Interviewer: What kind of surface does the binder cover on this target?

Designer: A mixed one. Greasy and aromatic side chains sit beside a small alanine, acidic residues lie close by, and an arginine adds positive charge. Several loops contribute, so exposed backbone is available as well. The target is TsaE from Desulfobotulus, a protein that helps bacteria make a modified base in tRNA.

Interviewer: Here are the two chains we start from.
Target, TsaE: METLSITRKSHSPEESFRLAESLGLRIQTPCRIALYGDLGAGKTHFVQGLASGLGVAEGSYVTSPSYALIHSYEARLPLHHADLYRLSHSDEVFDIGLYELMASEAVTVVEWAERMEGMEIFDLEIRIEIHGESERTIRAQASGLHFQDLLRSWQQVSHPE
Starting binder, 75 residues: QRRRRITKSIAIRDEENNLIFVLKYVDEDGKERVRITVIDPYGKTTELSEEELKELLEKDPRLKERYEEVLKLLE

Computed backbone of the complex, before any changes:
């Protein structure tokens, strides 16, 4: 019904990873995530944390899928990681595959999601903002009670020391 | 070689946060196709026919505002 927005601050790459990991630990149902941030904001690093929280094996190498490729990983819920940086929305080879994955029982994280039409497809929107060399603000937004409850639970997580 | 080309999409969320996703595309044979998926908040998916979508849109007053938009896509 209403939208909930939550902000987490991060002072290091390690803190950003652990915040993402704590979110991944809490995701228990399929989820479509739009991930925003400028180049160098740490989007792929955030996805590495999410992957850890979802239970992707530690030896798996989570990397940015450039050129609109999708990388998929086995986990508690399968993780599909897409990067639309170079994609035109009229060039649909990867988009058609992505839409089918977004309808599956999985967690799908889409970097540069603004290249897609129909933003209502996403359950969560996460924006990473740069405020210094190691300083980031991670803003998460959800609509609907189910994913708002996820964010409320995530908000209760203490920062690691 | 590319298999599909998306020409239009509509995403509609109802009051229960179900996602109704309508995708119009050109298949590998050059024919226009429509795929309609409903995804509940817990991730369960159901595919609908065009007839089932029209029935859903007619029955739900909150979705009637999007009825003209969807009918245009289904043409």
């Amino acid at each position: 019904m209403e939208t909930l927005s939550i902000t987490r601050k991060s002072h290091s790459p390690e803190e950003s990873f652990r915040l993402a990991e704590s979110l991944g630990l809490r995701i228990q149902t399929p989820c479509r995530i739009a991930l925003y941030g400028d180049l160098g904001a740490g989007k792929t690093h955030f996805v590495q944390g999410l992957a850890s929280g979802l239970g992707v094996a530690e030896g798996s190498y989570v990397t940015s899928p450039s050129y609109a490729l999708i990388h998929s990983y086995e986990a508690r819920l399968p993780l599909h990681h897409a990067d639309l940086y170079r994609l035109s929305h009229s060039d649909e080879v990867f988009d058609i595959g992505l839409y089918e994955l977004m309808a599956s029982e999985a967690v799908t994280v889409v970097e540069w999601a603004e290249r897609m039409e129909g933003m209502e497809i996403f359950d969560l929107e996460i924006r990473i903002e740069i405020h210094g060399e190691s300083e980031r603000t991670i803003r998460a937004q959800a609509s609907g009670l189910h994913f708002q409850d996820l964010l409320r639970s995530w908000q209760q997580v203490s920062h690691p020391e | 070689q590319r298999r599909r080309r998306i020409t239009k999409s509509i995403a509609i969320r109802d009051e229960e946060n179900n996602l109704i996703f309508v995708l119009k595309y050109v298949d590998e044979d050059g024919k226009e196709r429509v795929r309609i998926t409903v995804i509940d908040p817990y991730g369960k998916t159901t595919e609908l026919s065009e007839e089932e979508l029209k029935e859903l849109l007619e029955k739900d007053p909150r979705l009637k505002e999007r009825y003209e938009e969807v009918l245009k896509l289904l043409e």

Designer: Everything we discuss is computed, not measured: models generate the interfaces, and the binding effects are predicted by scoring them. Whether any candidate binds in reality is unknown.

Interviewer: Take N17->T on the binder's second strand. If this variant were made, would it lose grip on the target?

Designer: The starting model gives the binder no reliable placement, so I can't say what N17 touches. Yes, the predicted grip loosens, and the starting design remains the best design so far. T17 has no dependable placement either, so contacts can't explain the drop.

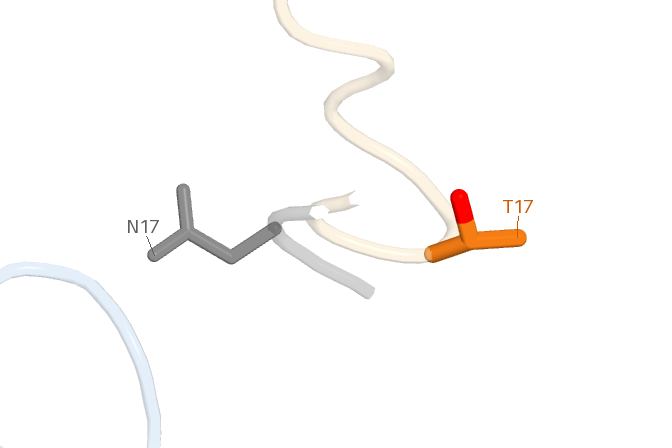
Close-up of N17->T, with the old side chain in gray and the new one in orange; target residues would be blue, but none is close enough to be drawn. Dashes in these pictures mark polar contacts in a single prediction; the text goes by what most predictions agree on, which may be fewer bonds.

Interviewer: For the N17->R + F21->N variant, which direction does binding to the target change?

Designer: Both residues are on strand two, and neither has a readable contact beforehand. Downward: binding is predicted to deteriorate, and the starting design stays in place. The new model is just as unsettled, so the loss can't be divided between the two mutations.

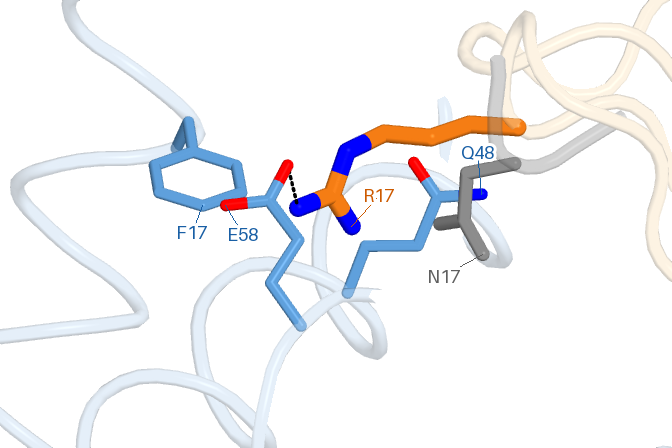
Close-up of N17->R, with target residues F17, Q48 and E58 drawn.

Interviewer: Now F21->N by itself. Should I expect it to boost binding?

Designer: F21 is a large aromatic residue whose partners are still unknown. No, expect a predicted decline; the best design so far is unchanged. N21 has no trustworthy contacts. Asparagine is smaller and polar, so lost greasy surface may be the cause, but the model can't confirm it.

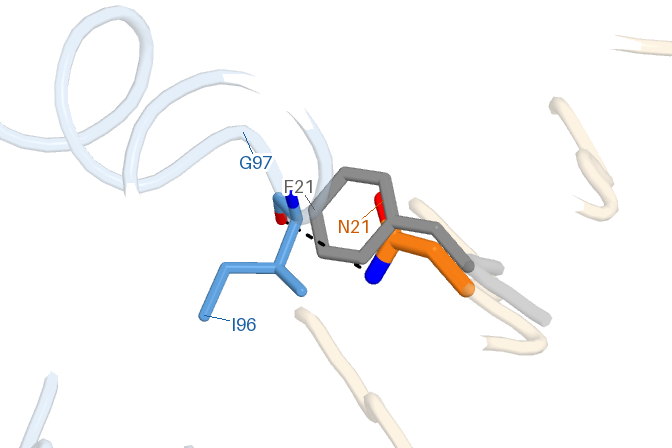
Close-up of F21->N, with target residues I96 and G97 drawn.

Interviewer: If the R13->W + L23->H variant were made, would it lose grip?

Designer: R13 is on strand one and L23 on strand two, again with no readable contacts. Yes, its grip is predicted to loosen, and the candidate is dropped. The pair removes a positive charge and a greasy side chain, but with no settled placement, neither can be singled out.

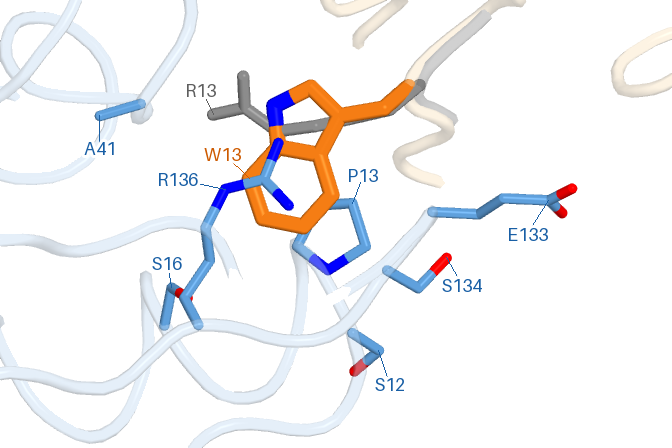
Close-up of R13->W, with target residues S12, P13, S16, A41, E133, S134 and R136 drawn.

Interviewer: For R35->S + Y42->F, which way does binding move?

Designer: R35 is on strand three and Y42 in a loop, their partners equally unclear. No directional change is predicted, so the starting design is kept. The placement remains uncertain, and the contacts offer no explanation.

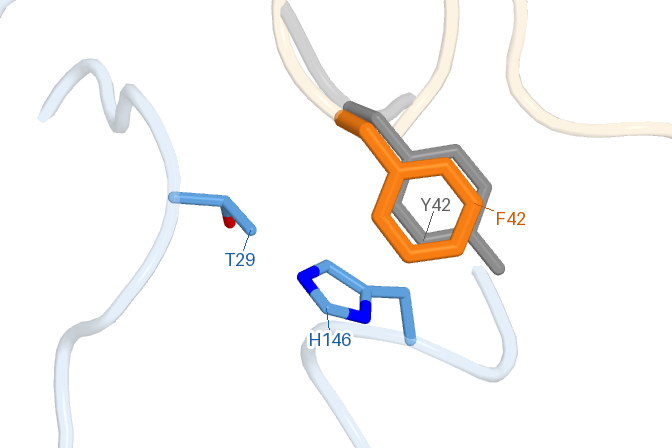
Close-up of Y42->F, with target residues T29 and H146 drawn.

Interviewer: Should I expect S9->V, on strand one, to boost binding?

Designer: S9 is small and polar, with no contact we can trust. Yes, a large boost is predicted, and this becomes the best design so far. The binder now has a confident placement, with V9 resting against the target's F94, Y99 and M119. A greasy side chain probably suits that greasy pocket better than serine's hydroxyl.

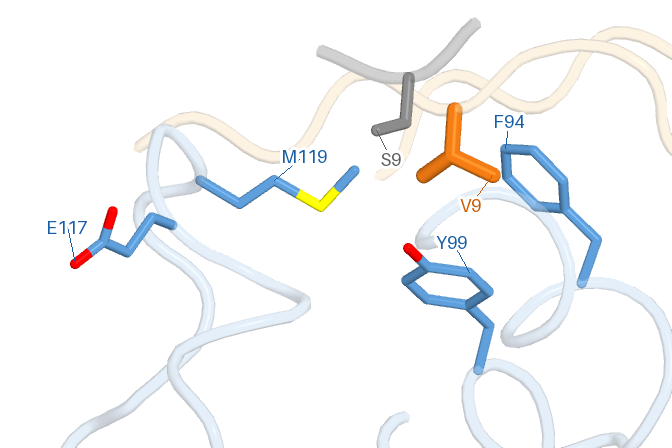
Close-up of S9->V, with target residues F94, Y99, E117 and M119 drawn.

Interviewer: Build on that with L19->N + Y42->M. Would the variant lose grip?

Designer: Contacts are readable now. L19, on strand two, lies against the target's R32 and I121, while Y42 lies against H146. Yes, the predicted grip loosens greatly, and the V9 design stays the best so far. The confident placement disappears, taking both sets of contacts with it. Polar asparagine is likely a poor match for I121, but the two mutations came together, so the blame is shared.

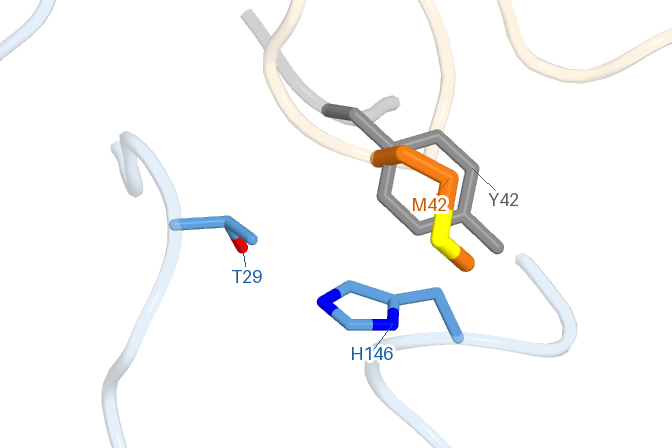
Close-up of Y42->M, with target residues T29 and H146 drawn.

Interviewer: For I6->L + L23->F, which direction does binding change?

Designer: I6, on strand one, touches F94; L23 has no steady partner on the target. Upward: binding is predicted to improve, and this pair is carried forward. L6 reaches both F94 and Y99, and F23 meets Y99 and A103. The added greasy contact plausibly outweighs a backbone hydrogen bond lost between the binder's A11 and the target's E120. Which mutation helps more is unresolved.

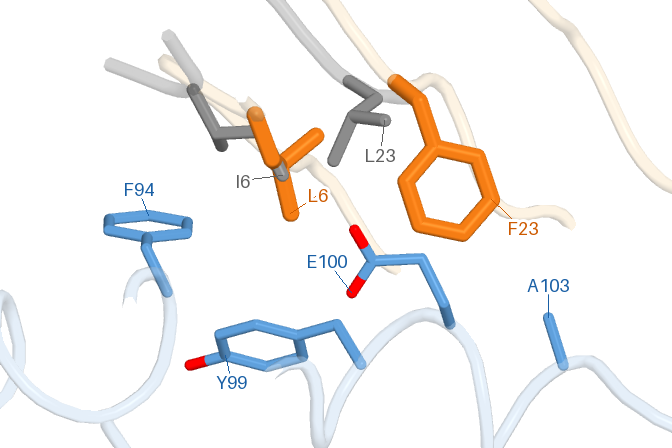
Close-up of I6->L + L23->F, with target residues F94, Y99, E100 and A103 drawn.

Interviewer: Should I expect F21->I + Y42->D to boost binding?

Designer: F21 now has visible partners, M102, A103 and I121, and Y42 still leans on H146. No, expect a predicted decline; the best design so far stands. I21 keeps A103 and I121 but loses M102. D42 has only faint contact with T29 and P30, perhaps because aspartate is too small and charged to replace the tyrosine ring. N17 gains G144, while the binder's R62 loses its salt bridge with E120. The shares are unknown.

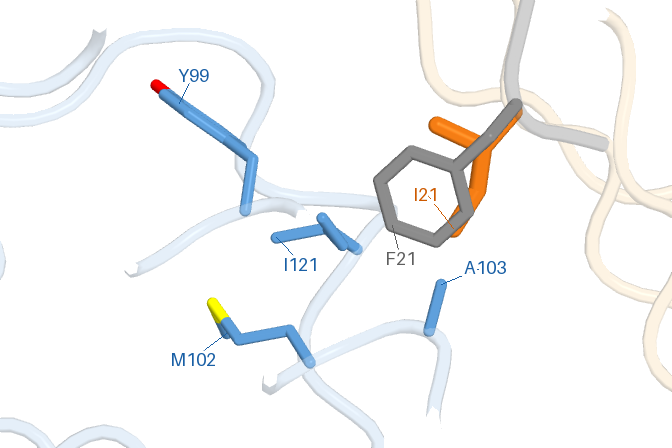
Close-up of F21->I, with target residues Y99, M102, A103 and I121 drawn.

Interviewer: If F21->M + T45->R were made instead, would the variant lose grip?

Designer: F21 has those same three partners, and T45, on strand four, contacts and hydrogen-bonds E105. No, its grip is predicted to tighten, and this is the new best design so far. M21 touches Y99, A103 and I121, and the R45 side chain hydrogen-bonds to the backbone of A103. The A11 backbone bond to E120 returns, N17 meets G144 and P41 meets H146, though F23 loses A103. Methionine's long, greasy chain seems at home here, but the gain belongs to the pair.

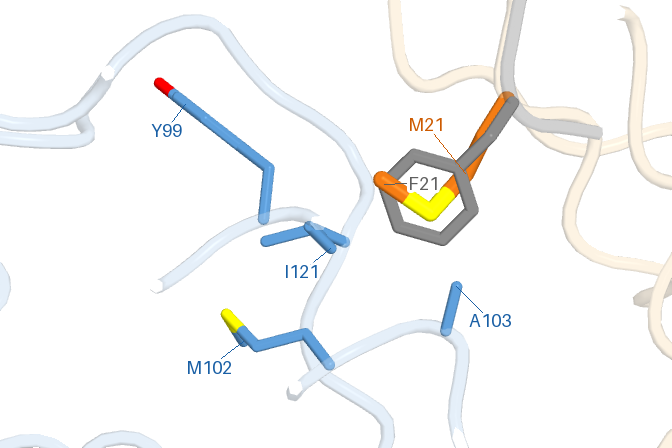
Close-up of F21->M, with target residues Y99, M102, A103 and I121 drawn.

Interviewer: For K8->L + N17->S, which way does binding go?

Designer: K8, on strand one, only grazes F94. N17 touches M1 and G144, and its side chain hydrogen-bonds to the backbone of S143. Downward: binding is predicted to deteriorate, so the M21 and R45 design is retained. L8 has no steady contact, and S17 keeps only traces of its neighbors, perhaps because serine is shorter. R62 also loses M1 and its salt bridge with E120, while R4 gains one with E100. The two mutations can't be separated.

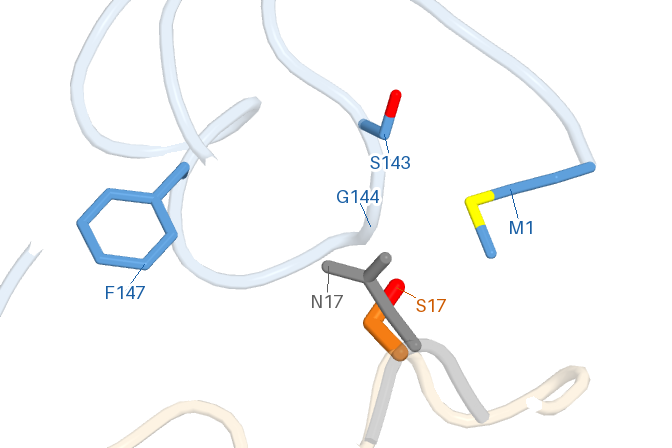
Close-up of N17->S, with target residues M1, S143, G144 and F147 drawn.

Interviewer: Should I expect A11->L, on strand one, to boost binding?

Designer: A11 is a small residue against M119 and I121, and its backbone bonds with that of E120. No, expect a large predicted decline; the best design so far is unchanged. The confident placement is lost. Leucine is also greasy, so its extra bulk is the likelier problem.

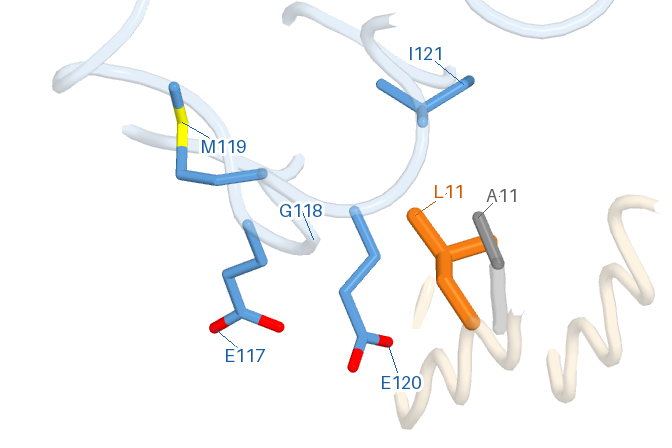
Close-up of A11->L, with target residues E117, G118, M119, E120 and I121 drawn.

Interviewer: If R13->Q were made, would it lose grip?

Designer: R13 is busy. Its side chain forms a salt bridge with D123 and hydrogen-bonds to the backbone of E120 and I121, and its own backbone bonds to E120. It also sits near the target's R32, a like charge. Yes, the predicted grip loosens greatly, and the candidate is rejected. No dependable placement remains. Glutamine is polar but uncharged, so it can't replace the salt bridge, which may be the key loss.

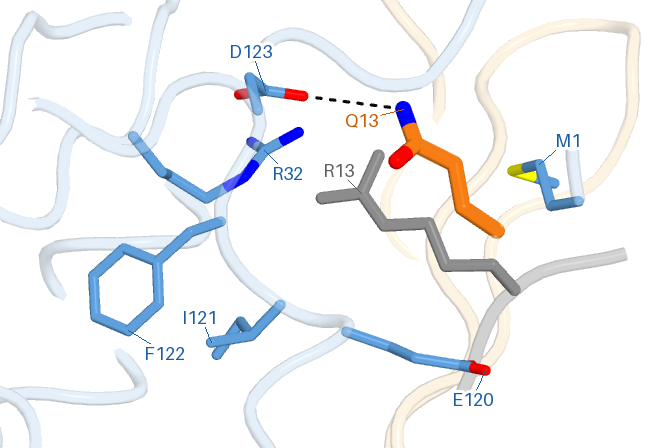
Close-up of R13->Q, with target residues M1, R32, E120, I121, F122 and D123 drawn.

Interviewer: For R35->K + R45->T, which direction does binding change?

Designer: R35 lightly brushes E100, and R45 hydrogen-bonds to the backbone of A103. No directional change is predicted, and the best design so far is kept. K35 has no steady contact, and T45 only skims A103. Neither original contact seems to carry much weight here.

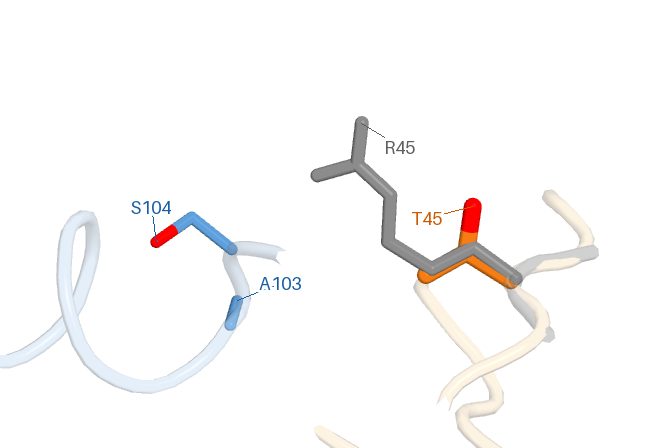
Close-up of R45->T, with target residues A103 and S104 drawn.

Interviewer: Should I expect R35->N alone to boost binding?

Designer: The old contact is that same light brush with E100. No, expect no predicted change, and nothing new is carried forward. N35 has no steady partner, and R45 loses its bond to A103. R35 probably contributes little, since so slight a contact leaves little to lose.

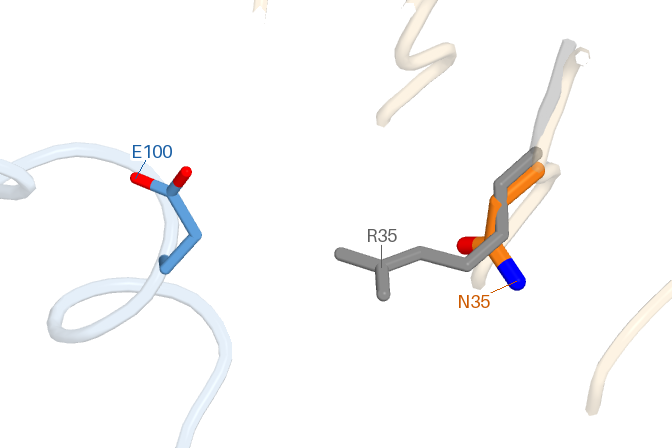
Close-up of R35->N, with target residue E100 drawn.

Interviewer: If Y42->L + R62->W were made, would the variant lose grip?

Designer: Y42 now touches T29 and H146. R62, on the second helix, touches M1 and forms a salt bridge with E120. Yes, its grip is predicted to loosen, and the best design so far holds. L42 keeps H146 but loses T29, W62 has no steady contact, and A11 loses M119. Tryptophan has no charge to pair with E120, a plausible part of the loss, though Y42->L may contribute.

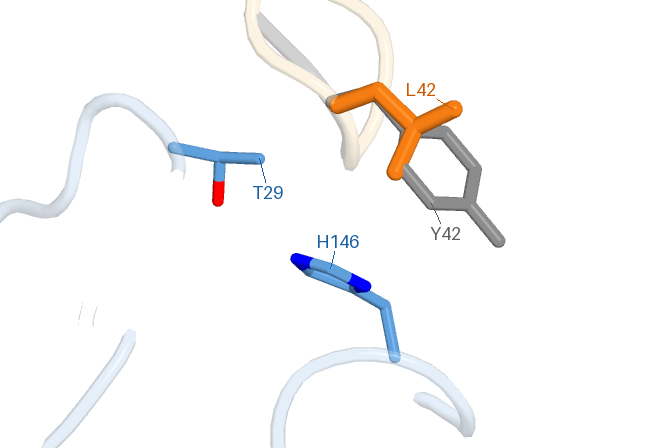
Close-up of Y42->L, with target residues T29 and H146 drawn.

Interviewer: For R13->A + R66->K, which way does binding move?

Designer: R13 has the network described earlier, and R66, on the second helix, forms a salt bridge with E120. Downward, and by a large margin: binding is predicted to deteriorate, so this pair is set aside. The confident placement vanishes. Alanine has neither charge nor reach, which probably hurts at 13. Lysine keeps the positive charge at 66, but its effect isn't isolated.

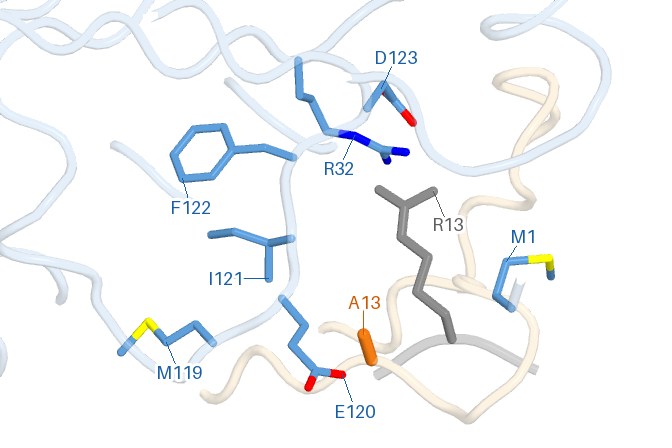
Close-up of R13->A, with target residues M1, R32, M119, E120, I121, F122 and D123 drawn.

Interviewer: Should I expect I12->V + P41->L to boost binding?

Designer: I12, on strand one, makes slight contact with E120, and P41, in a loop, sits against H146. No, expect a predicted decline; the best design so far survives. V12 and L41 keep those same contacts. The visible losses are elsewhere: N17 from M1, Y42 from H146, and R45 from the backbone of A103. Why these mutations would cause them isn't clear.

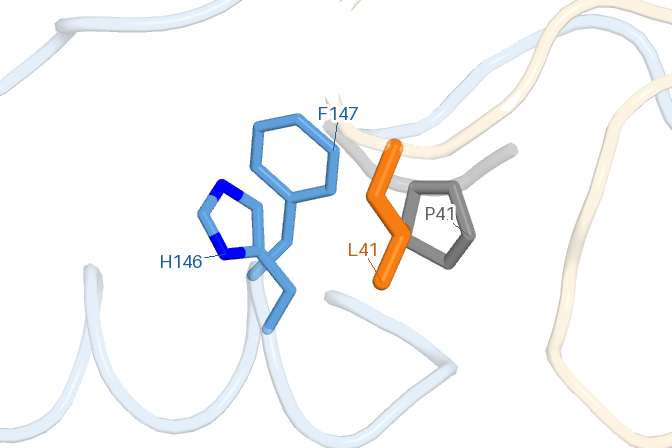
Close-up of P41->L, with target residues H146 and F147 drawn.

Interviewer: Which design stands as the overall best?

Designer: The one carrying I6->L, S9->V, F21->M, L23->F and T45->R. It is predicted to bind far better than the start, with a confident modelled interface.
Final binder: QRRRRLTKVIAIRDEENNLIMVFKYVDEDGKERVRITVIDPYGKRTELSEEELKELLEKDPRLKERYEEVLKLLE

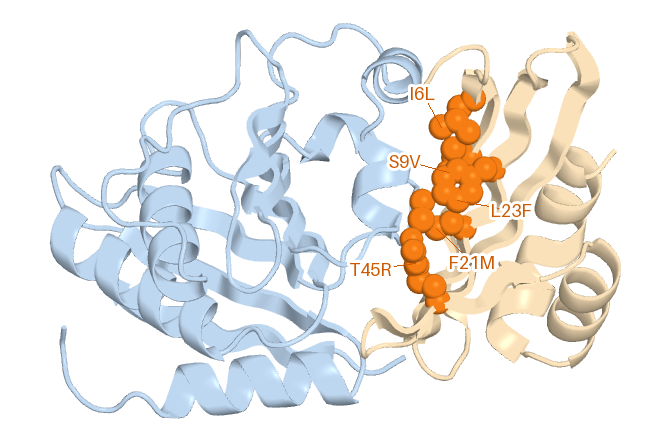
The whole final complex, with the target in pale blue, the binder in pale orange, and the side chains that differ from the start shown as orange spheres.

Interviewer: So what does this target want from a binder?

Designer: The predictions favor a greasy face on the first two strands. V9 has the clearest support, meeting F94, Y99 and M119 where serine did far worse. L6 and F23 extend that face, though they were only tested together. At 21, methionine is favored alongside R45; asparagine looks poor, and isoleucine remains uncertain because it came with Y42->D.

Position 11 needs to stay small, since leucine there is predicted to be very costly. Position 13 needs arginine's positive charge and reach beside E120 and D123: glutamine alone brings a large predicted loss, and the alanine and tryptophan pairs also fall.

Other advice is more tentative. The predictions favor keeping N17 near M1, S143 and G144, L19 against I121, and Y42 near T29 and H146. On the second helix, R62 and R66 offer positive charge to E120, but neither was tested alone. Positions 35 and 45 look more forgiving: replacing R35, with or without R45, leaves the prediction about the same. Above all, avoid bulk at 11, loss of charge at 13, and polar side chains in the greasy strand positions.